Biochemist: The target is the ribosomal silencing factor RsfS from Bacillaceae.

Target sequence: MSTEKLLDNLVTAADNKRAEDIVVLDMKGLSLIADYFIICHANSGKQVQAISREMKDVSEEMEIEVKKIEGFDEGKWILMDFGDVIAHIFHRDERSYYNLEKLWGDAPMIDVVSRVNH

Starting minibinder: DFMSEVKNAEKELMELAEEGLTLEAVKNLRDSMKKILEDNIEKFREKKEEEEEEDEEEEFEFSFLAFMLEKLIEYAEELIEELEEEEEEERR

The two are predicted to dock like this:
């Protein structure tokens, strides 16, 4: 069982594609829809799409099926449902990025980026 | 409002899971969540038709709340399937 390994690999994927301000929220006990949210942004729609593709490739290497991808073609906000982990990749200009973190302001933030960047 | 409805539905589903599930209770909640989703999709569509300029924050919030509710509906449907299997086994 390795939801935490999936989480680490997805954060690594985003970091490899130079996602900015990567935030991980611990949703356990606060929501039924996921154990973790990954939230990050990038400076262009093409970069947003590239981060999404890398995350998808990483999940496939782990034999984890992506349940849903929304918003890919527009590159403004991509939602990726990996089951226990949900990723949100935003274009920098989207105000909704900050509202999502505020919706779960009580969720603990986890420092995964430090862990994967030894 | 839609946010409150989604948060209340999640709370009710969590309480059902803690207090002991019945097939009827989960089905009623699943049906209620589907109605909430349908009603709010229609309300949001009507609001967009009336406005000349879209508010990106409201559109994102709506899309995410709809996603959350869809996930809760899926969760409830999985529980329903499990409970139906249990009832079939008990009837034997």
């Amino acid at each position: 069982m390795s939801t935490e390994k999936l989480l680490d690999n997805l954060v690594t994927a985003a970091d490899n594609k130079r996602a900015e301000d990567i935030v991980v929220l611990d949703m356990k006990g606060l929501s039924l829809i996921a154990d973790y949210f990954i939230i990050c942004h990038a400076n262009s729609g093409k970069q947003v799409q590239a981060i999404s593709r890398e995350m998808k490739d990483v999940s496939e290497e782990m034999e984890i099926e992506v349940k849903k991808i929304e918003g890919f073609d527009e590159g403004k906000w991509i939602l990726m449902d990996f089951g226990d982990v949900i990723a949100h990749i935003f274009h920098r200009d989207e105000r909704s990025y900050y509202n999502l973190e505020k919706l779960w302001g009580d969720a603990p933030m986890i420092d995964v980026v430090s862990r994967v960047n030894h | 409002d839609f946010m409150s409805e989604v948060k209340n539905a999640e709370k009710e589903l969590m309480e059902l899971a803690e207090e002991g599930l019945t097939l009827e209770a989960v089905k009623n909640l699943r049906d209620s969540m589907k109605k909430i989703l349908e009603d709010n999709i229609e309300k949001f569509r009507e609001k967009k038709e009336e406005e000349e300029e879209e508010d990106e924050e409201e559109e994102f919030e709506f899309s995410f709340l709809a996603f959350m509710l869809e996930k809760l509906i899926e969760y409830a449907e999985e529980l329903i399937e499990e409970l139906e299997e249990e009832e079939e086994e008990e009837r034997r």

All structures and binding changes here are computed, and none is confirmed by measurement.

Is replacing the binder's glutamate 56 with serine likely to strengthen binding?

Structural biologist: No, probably neutral. Glu56 sits near the target's like-charged Glu94, which serine only grazes. Relieving that repulsion seems to gain little, so glutamate stays.

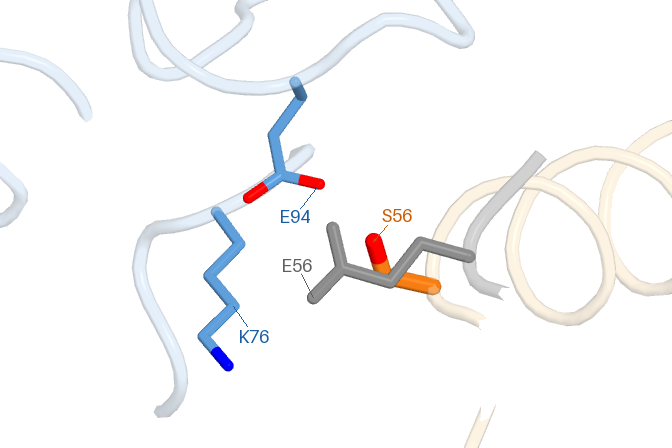
Glutamate 56 to serine, with the old side chain gray, the new one orange, and target Lys76 and Glu94 blue. Dashes in these pictures mark polar contacts in a single prediction; some don't hold up in repeat predictions, and the text doesn't count them.

Biochemist: Claim: phenylalanine 60 to tyrosine makes a better binder. Agree or disagree?

Structural biologist: Agree, it is predicted to bind better. On the binder's third helix, Phe60 packs against target Trp77, Phe90, Ser96 and Leu100. Tyrosine keeps Trp77 but shifts to Lys76 and Tyr98, where its hydroxyl may suit the more polar surroundings. This becomes the working design.

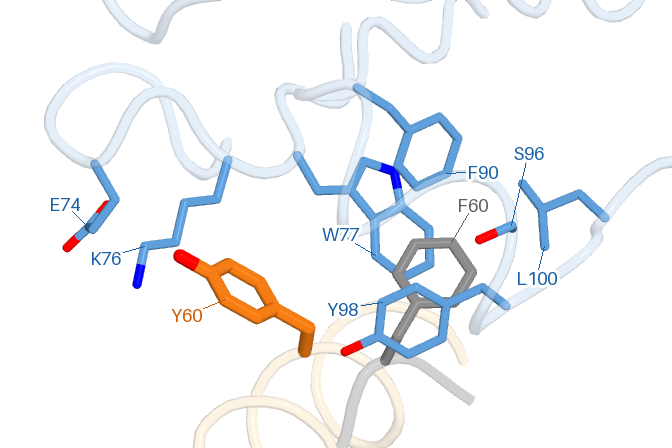
Phenylalanine 60 to tyrosine, with target Lys76, Trp77, Phe90 and Tyr98.

Biochemist: If we swap glutamate 61 to leucine, does the binder hold on any differently?

Structural biologist: Yes, the modelled hold improves. Either side chain only brushes target Trp77 and Tyr98, but binder Glu57 now packs against Tyr98. Leucine may sit more comfortably than a charge beside those rings, and it is carried forward.

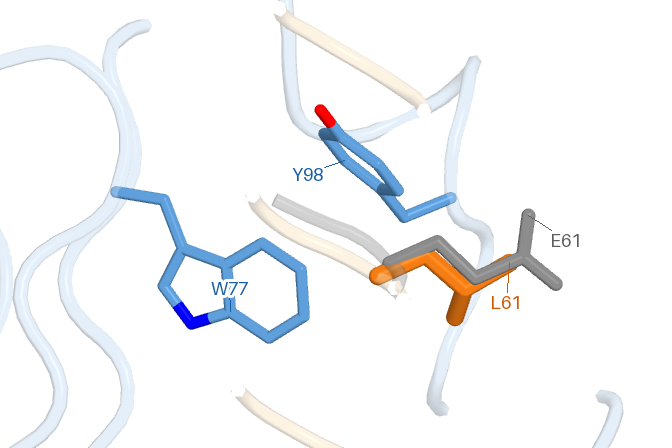
Glutamate 61 to leucine, with target Trp77 and Tyr98.

Biochemist: Is methionine 68 to tyrosine favourable or unfavourable?

Structural biologist: Neither; the prediction looks neutral. Tyrosine preserves methionine's packing on target Ile33 and Trp104 and hydrogen-bonds to Ser31. Binder Glu10 loses its own bond to that serine, so the changes may cancel. Methionine stays.

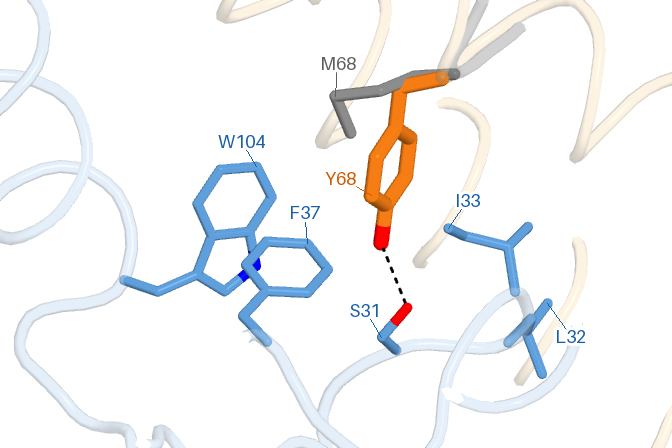
Methionine 68 to tyrosine, with target Ser31, Ile33 and Trp104.

Biochemist: Is tyrosine 60 back to phenylalanine likely to strengthen binding?

Structural biologist: No, it probably weakens it. The ring keeps target Lys76 and Trp77 but trades Tyr98 for Glu94 and Ser96, while binder Glu57 loses its backbone hydrogen bond to Tyr98. Tyrosine seems to organise this patch, and it stays.

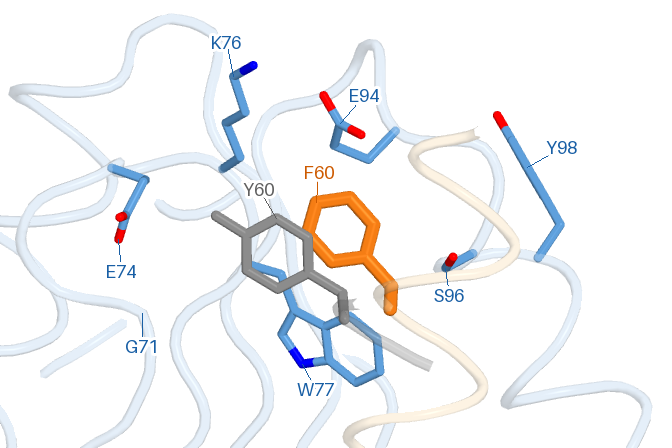
Tyrosine 60 to phenylalanine, with target Lys76, Trp77, Glu94 and Tyr98.

Biochemist: Claim: glutamate 70 to glutamine improves on the working design. Agree?

Structural biologist: Disagree; the two are predicted to be about equal. Uncharged glutamine gives up the salt bridge to target Lys68 and finds no lasting partner. That bridge apparently contributes little, though we keep glutamate.

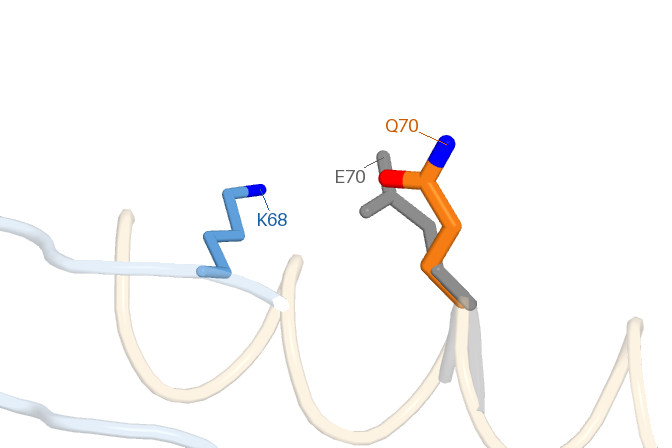
Glutamate 70 to glutamine, with target Lys68.

Biochemist: With glutamate 70 to tyrosine and leucine 72 to methionine together, does the hold change?

Structural biologist: Yes, it is expected to weaken greatly. Tyr70 loses the bridge to target Lys68. Leu72 packs against target Leu32 and Ile33, whereas methionine barely reaches Ile33. Lost hydrophobic packing is a plausible cause, but neither replacement is tested alone. Both are dropped.

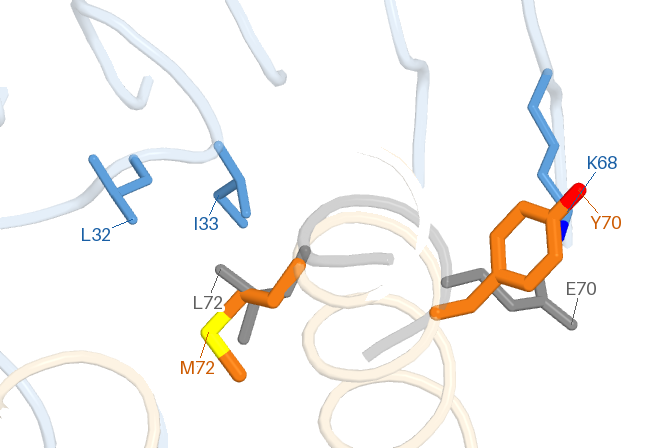
Glutamate 70 to tyrosine and leucine 72 to methionine, with target Leu32, Ile33 and Lys68.

Biochemist: How would you class glutamate 10 to leucine, favourable or unfavourable?

Structural biologist: Strongly unfavourable in the prediction. From the first helix, Glu10 hydrogen-bonds to target Ser31 and the backbone of Leu32. Leucine's side chain cannot do that, and the variant has no reliable placement on the target. Glutamate stays, apparently anchoring this loop.

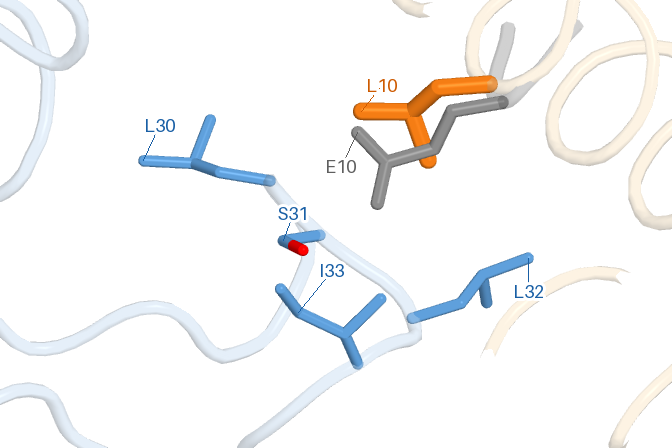
Glutamate 10 to leucine, laid onto the earlier design's pose, with target Ser31 and Leu32.

Biochemist: Are glutamate 56 to serine and tyrosine 60 to phenylalanine likely to strengthen binding together?

Structural biologist: No, they probably weaken it. In the working design Glu56 forms a salt bridge with target Lys76, which serine cannot. Phe60 leaves Lys76 and Tyr98 for Phe90 and Ser96, and binder Glu57 also loses Tyr98. Phenylalanine alone already does worse, so serine's share is unclear. Neither is kept.

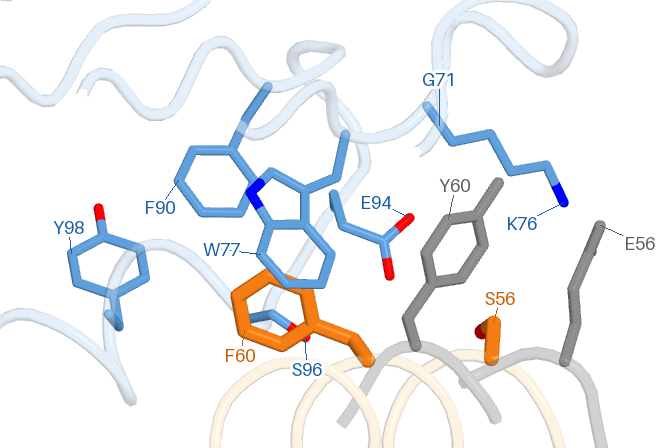
Glutamate 56 to serine and tyrosine 60 to phenylalanine, with target Lys76, Trp77 and Tyr98.

Biochemist: Claim: glutamate 10 to lysine with phenylalanine 64 to tyrosine binds better. Agree?

Structural biologist: Disagree; predicted binding is far worse, and the complex cannot be modelled with confidence. Lysine cannot accept hydrogen bonds from the target's Ser31 loop as glutamate can. Phe64 nestles among target Trp77, Leu79, His88 and Trp104, where a hydroxyl may fit poorly. Either could be responsible, and both are dropped.

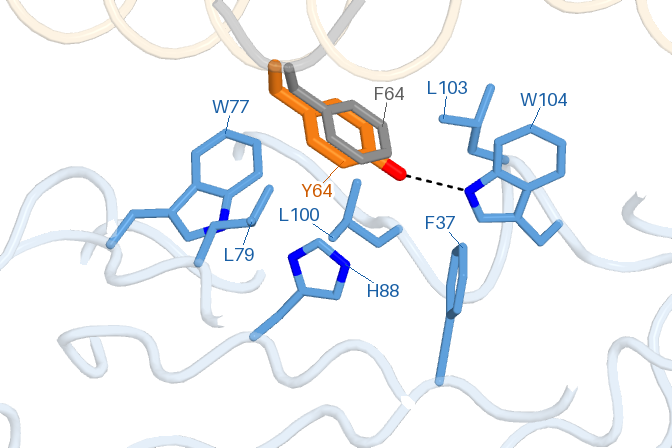
Phenylalanine 64 to tyrosine, with target Trp77, Leu79, His88 and Trp104.

Biochemist: If we swap glutamate 70 to aspartate, does it hold differently?

Structural biologist: Not really; the prediction is much as before. The shorter acid loses the bridge to target Lys68, again suggesting that it is dispensable. The working design is unchanged.

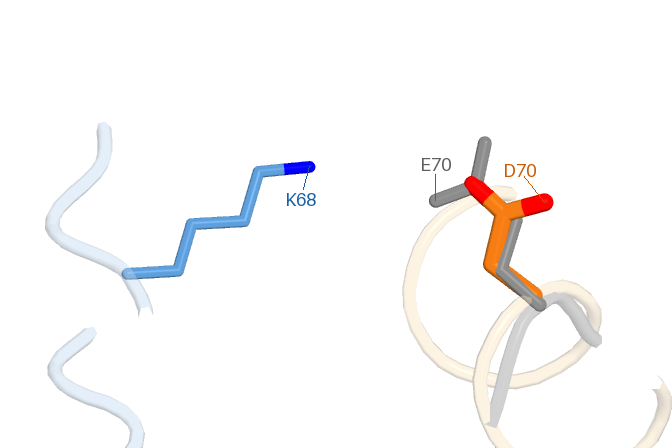
Glutamate 70 to aspartate, with target Lys68.

Biochemist: Is glutamate 10 to asparagine favourable or unfavourable?

Structural biologist: Unfavourable, as computed. Asparagine keeps the hydrogen bonds to target Ser31 and the Leu32 backbone and adds the Leu30 backbone, though binder Leu72 slips off Leu32. A neutral amide may grip the loop less firmly than a carboxylate. Glutamate stays.

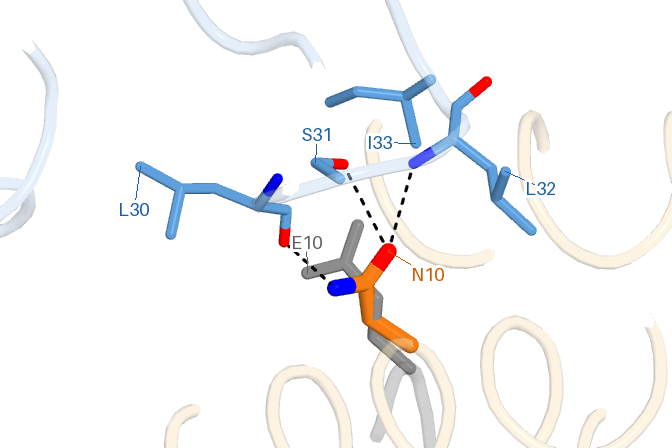
Glutamate 10 to asparagine, with target Leu30, Ser31 and Leu32.

Biochemist: Is phenylalanine 64 to glutamine likely to strengthen binding?

Structural biologist: No, it probably weakens it greatly. Glutamine abandons target Trp77, Leu79, His88 and Trp104 and rests against Leu103 instead. A flexible polar chain seems a poor substitute for a ring in this largely hydrophobic pocket, so phenylalanine stays.

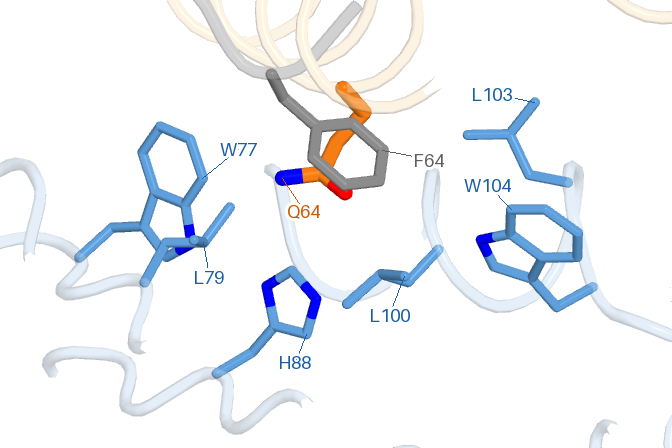
Phenylalanine 64 to glutamine, with target Trp77, Leu79, His88, Leu103 and Trp104.

Biochemist: Claim: methionine 3 to tyrosine beats the working design. Agree?

Structural biologist: Disagree; it is expected to bind worse. Near the start of the first helix, both residues pack against target Leu103, so the contacts offer no clear explanation. Methionine stays.

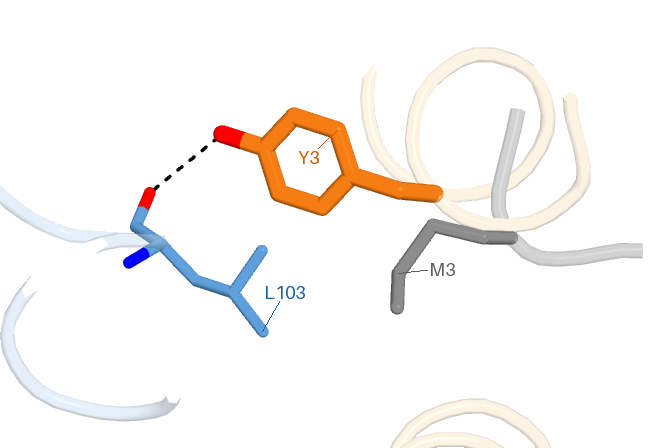
Methionine 3 to tyrosine, with target Leu103.

Biochemist: Do glutamate 10 to aspartate and alanine 17 to isoleucine together change the hold?

Structural biologist: Yes, the predicted hold is better. Aspartate keeps the charge and the hydrogen bonds to the target's Ser31 loop. Isoleucine reaches target Leu32, which alanine does not, and binder Lys71 gains hydrogen bonds to the backbones of target Ile33 and Gly83. The credit cannot be divided, and both replacements enter the working design.

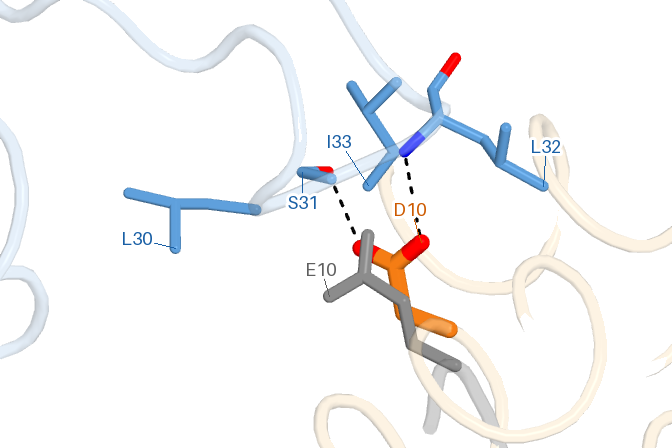
Glutamate 10 to aspartate, with target Leu30, Ser31, Leu32 and Ile33.

Biochemist: Would you call lysine 71 to alanine favourable or unfavourable?

Structural biologist: Unfavourable, by prediction. Alanine still touches target Ile33, but loses those backbone hydrogen bonds and a salt bridge with target Asp81. The site appears to need lysine's reach and positive charge, so it stays.

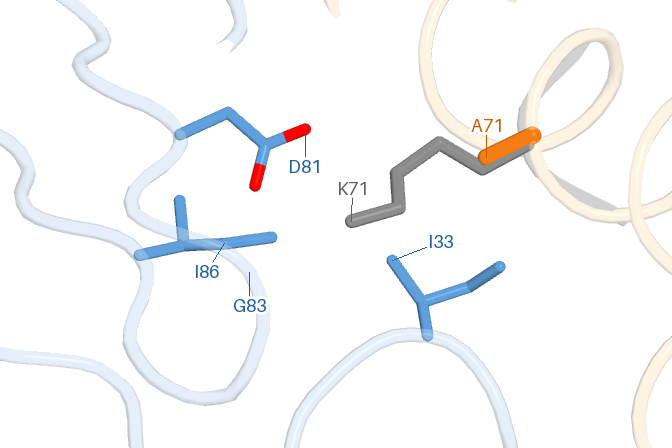
Lysine 71 to alanine, with target Ile33, Asp81 and Gly83.

Biochemist: Is tyrosine 75 to isoleucine likely to strengthen binding?

Structural biologist: No, probably neutral. Both pack against target Leu32, suggesting that a hydrophobic surface suffices here without a ring. Tyrosine remains.

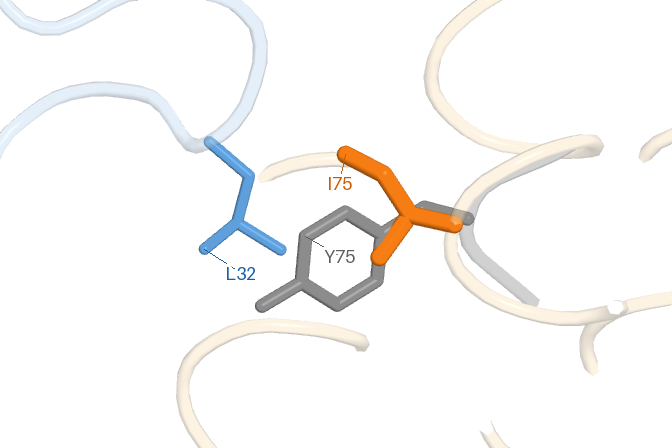
Tyrosine 75 to isoleucine, with target Leu32.

Biochemist: Claim: glutamate 12 to methionine with tyrosine 60 to phenylalanine is an improvement. Agree?

Structural biologist: Disagree; modelled binding is worse. Position 12 makes no lasting target contact either way. Phe60 keeps target Trp77 but exchanges Tyr98 for Glu74 and Lys76, and binder Lys71 loses its hydrogen bonds to the target backbone. That fits the earlier results with phenylalanine, though methionine's effect is not isolated. Neither is kept.

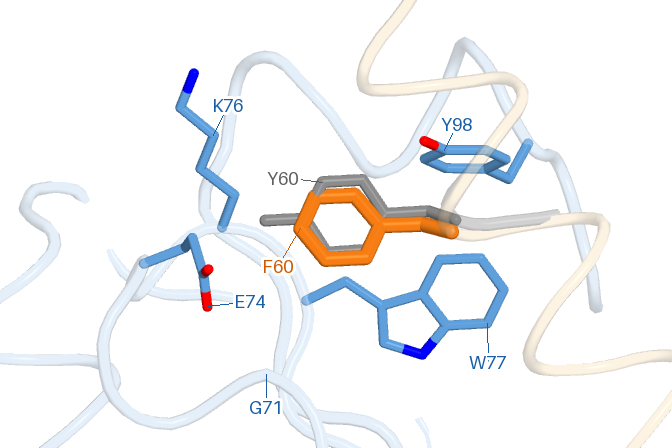
Tyrosine 60 to phenylalanine, with target Glu74, Lys76, Trp77 and Tyr98.

Biochemist: If we combine tyrosine 60 to phenylalanine with methionine 68 to tyrosine, does it hold differently?

Structural biologist: Yes, it is predicted to lose much of its hold. Tyr68 keeps target Ile33 and Trp104 and again bonds to Ser31. However, binder positions 57, 60 and 61 all lose contacts with target Tyr98, and Lys71 loses its bond to the Ile33 backbone. Neither replacement alone costs this much in an earlier design, so they may interact badly. Both are dropped.

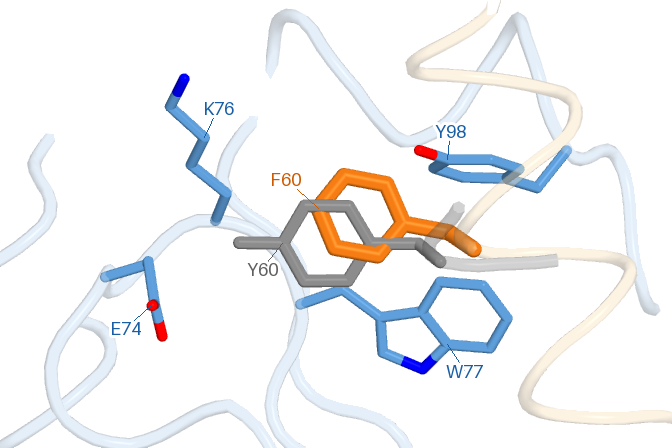
Tyrosine 60 to phenylalanine, with target Lys76, Trp77 and Tyr98.

Biochemist: Which candidate is best overall?

Structural biologist: The one combining phenylalanine 60 to tyrosine, glutamate 61 to leucine, glutamate 10 to aspartate and alanine 17 to isoleucine. It is predicted to bind far better than the start, with a confidently modelled interface.

Final sequence: DFMSEVKNADKELMELIEEGLTLEAVKNLRDSMKKILEDNIEKFREKKEEEEEEDEEEEYLFSFLAFMLEKLIEYAEELIEELEEEEEEERR

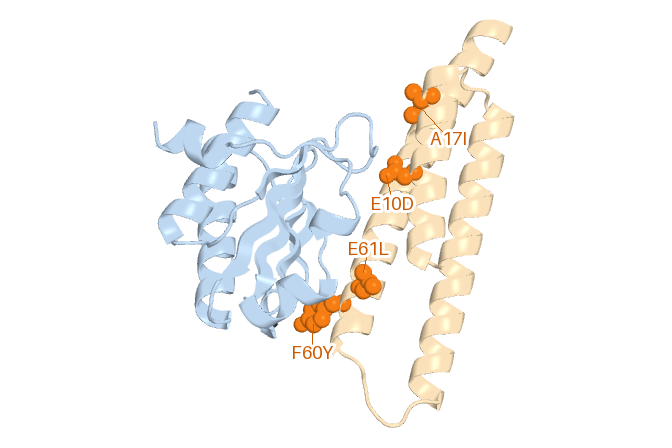
The final complex, with the target pale blue, the binder pale orange, and side chains that differ from the start as orange spheres.

Biochemist: What does this target want from a binder?

Structural biologist: The predictions favour an acid at binder position 10, hydrogen-bonded to the target's Ser31 loop, with hydrophobic residues such as Ile17 and Leu72 against that loop's Leu32. Along the third helix, they favour Tyr60 and Leu61 against target Tyr98, Phe64 in the pocket lined by Trp77 and Trp104, and Lys71 paired with target Asp81. Binder Phe67 and Met68 add further hydrophobic packing.

Position 70 tolerates glutamine or aspartate, and position 75 isoleucine. The predictions argue against removing the acid at 10, putting glutamine at 64, shortening Lys71 to alanine, or using tyrosine at 3 or phenylalanine at 60.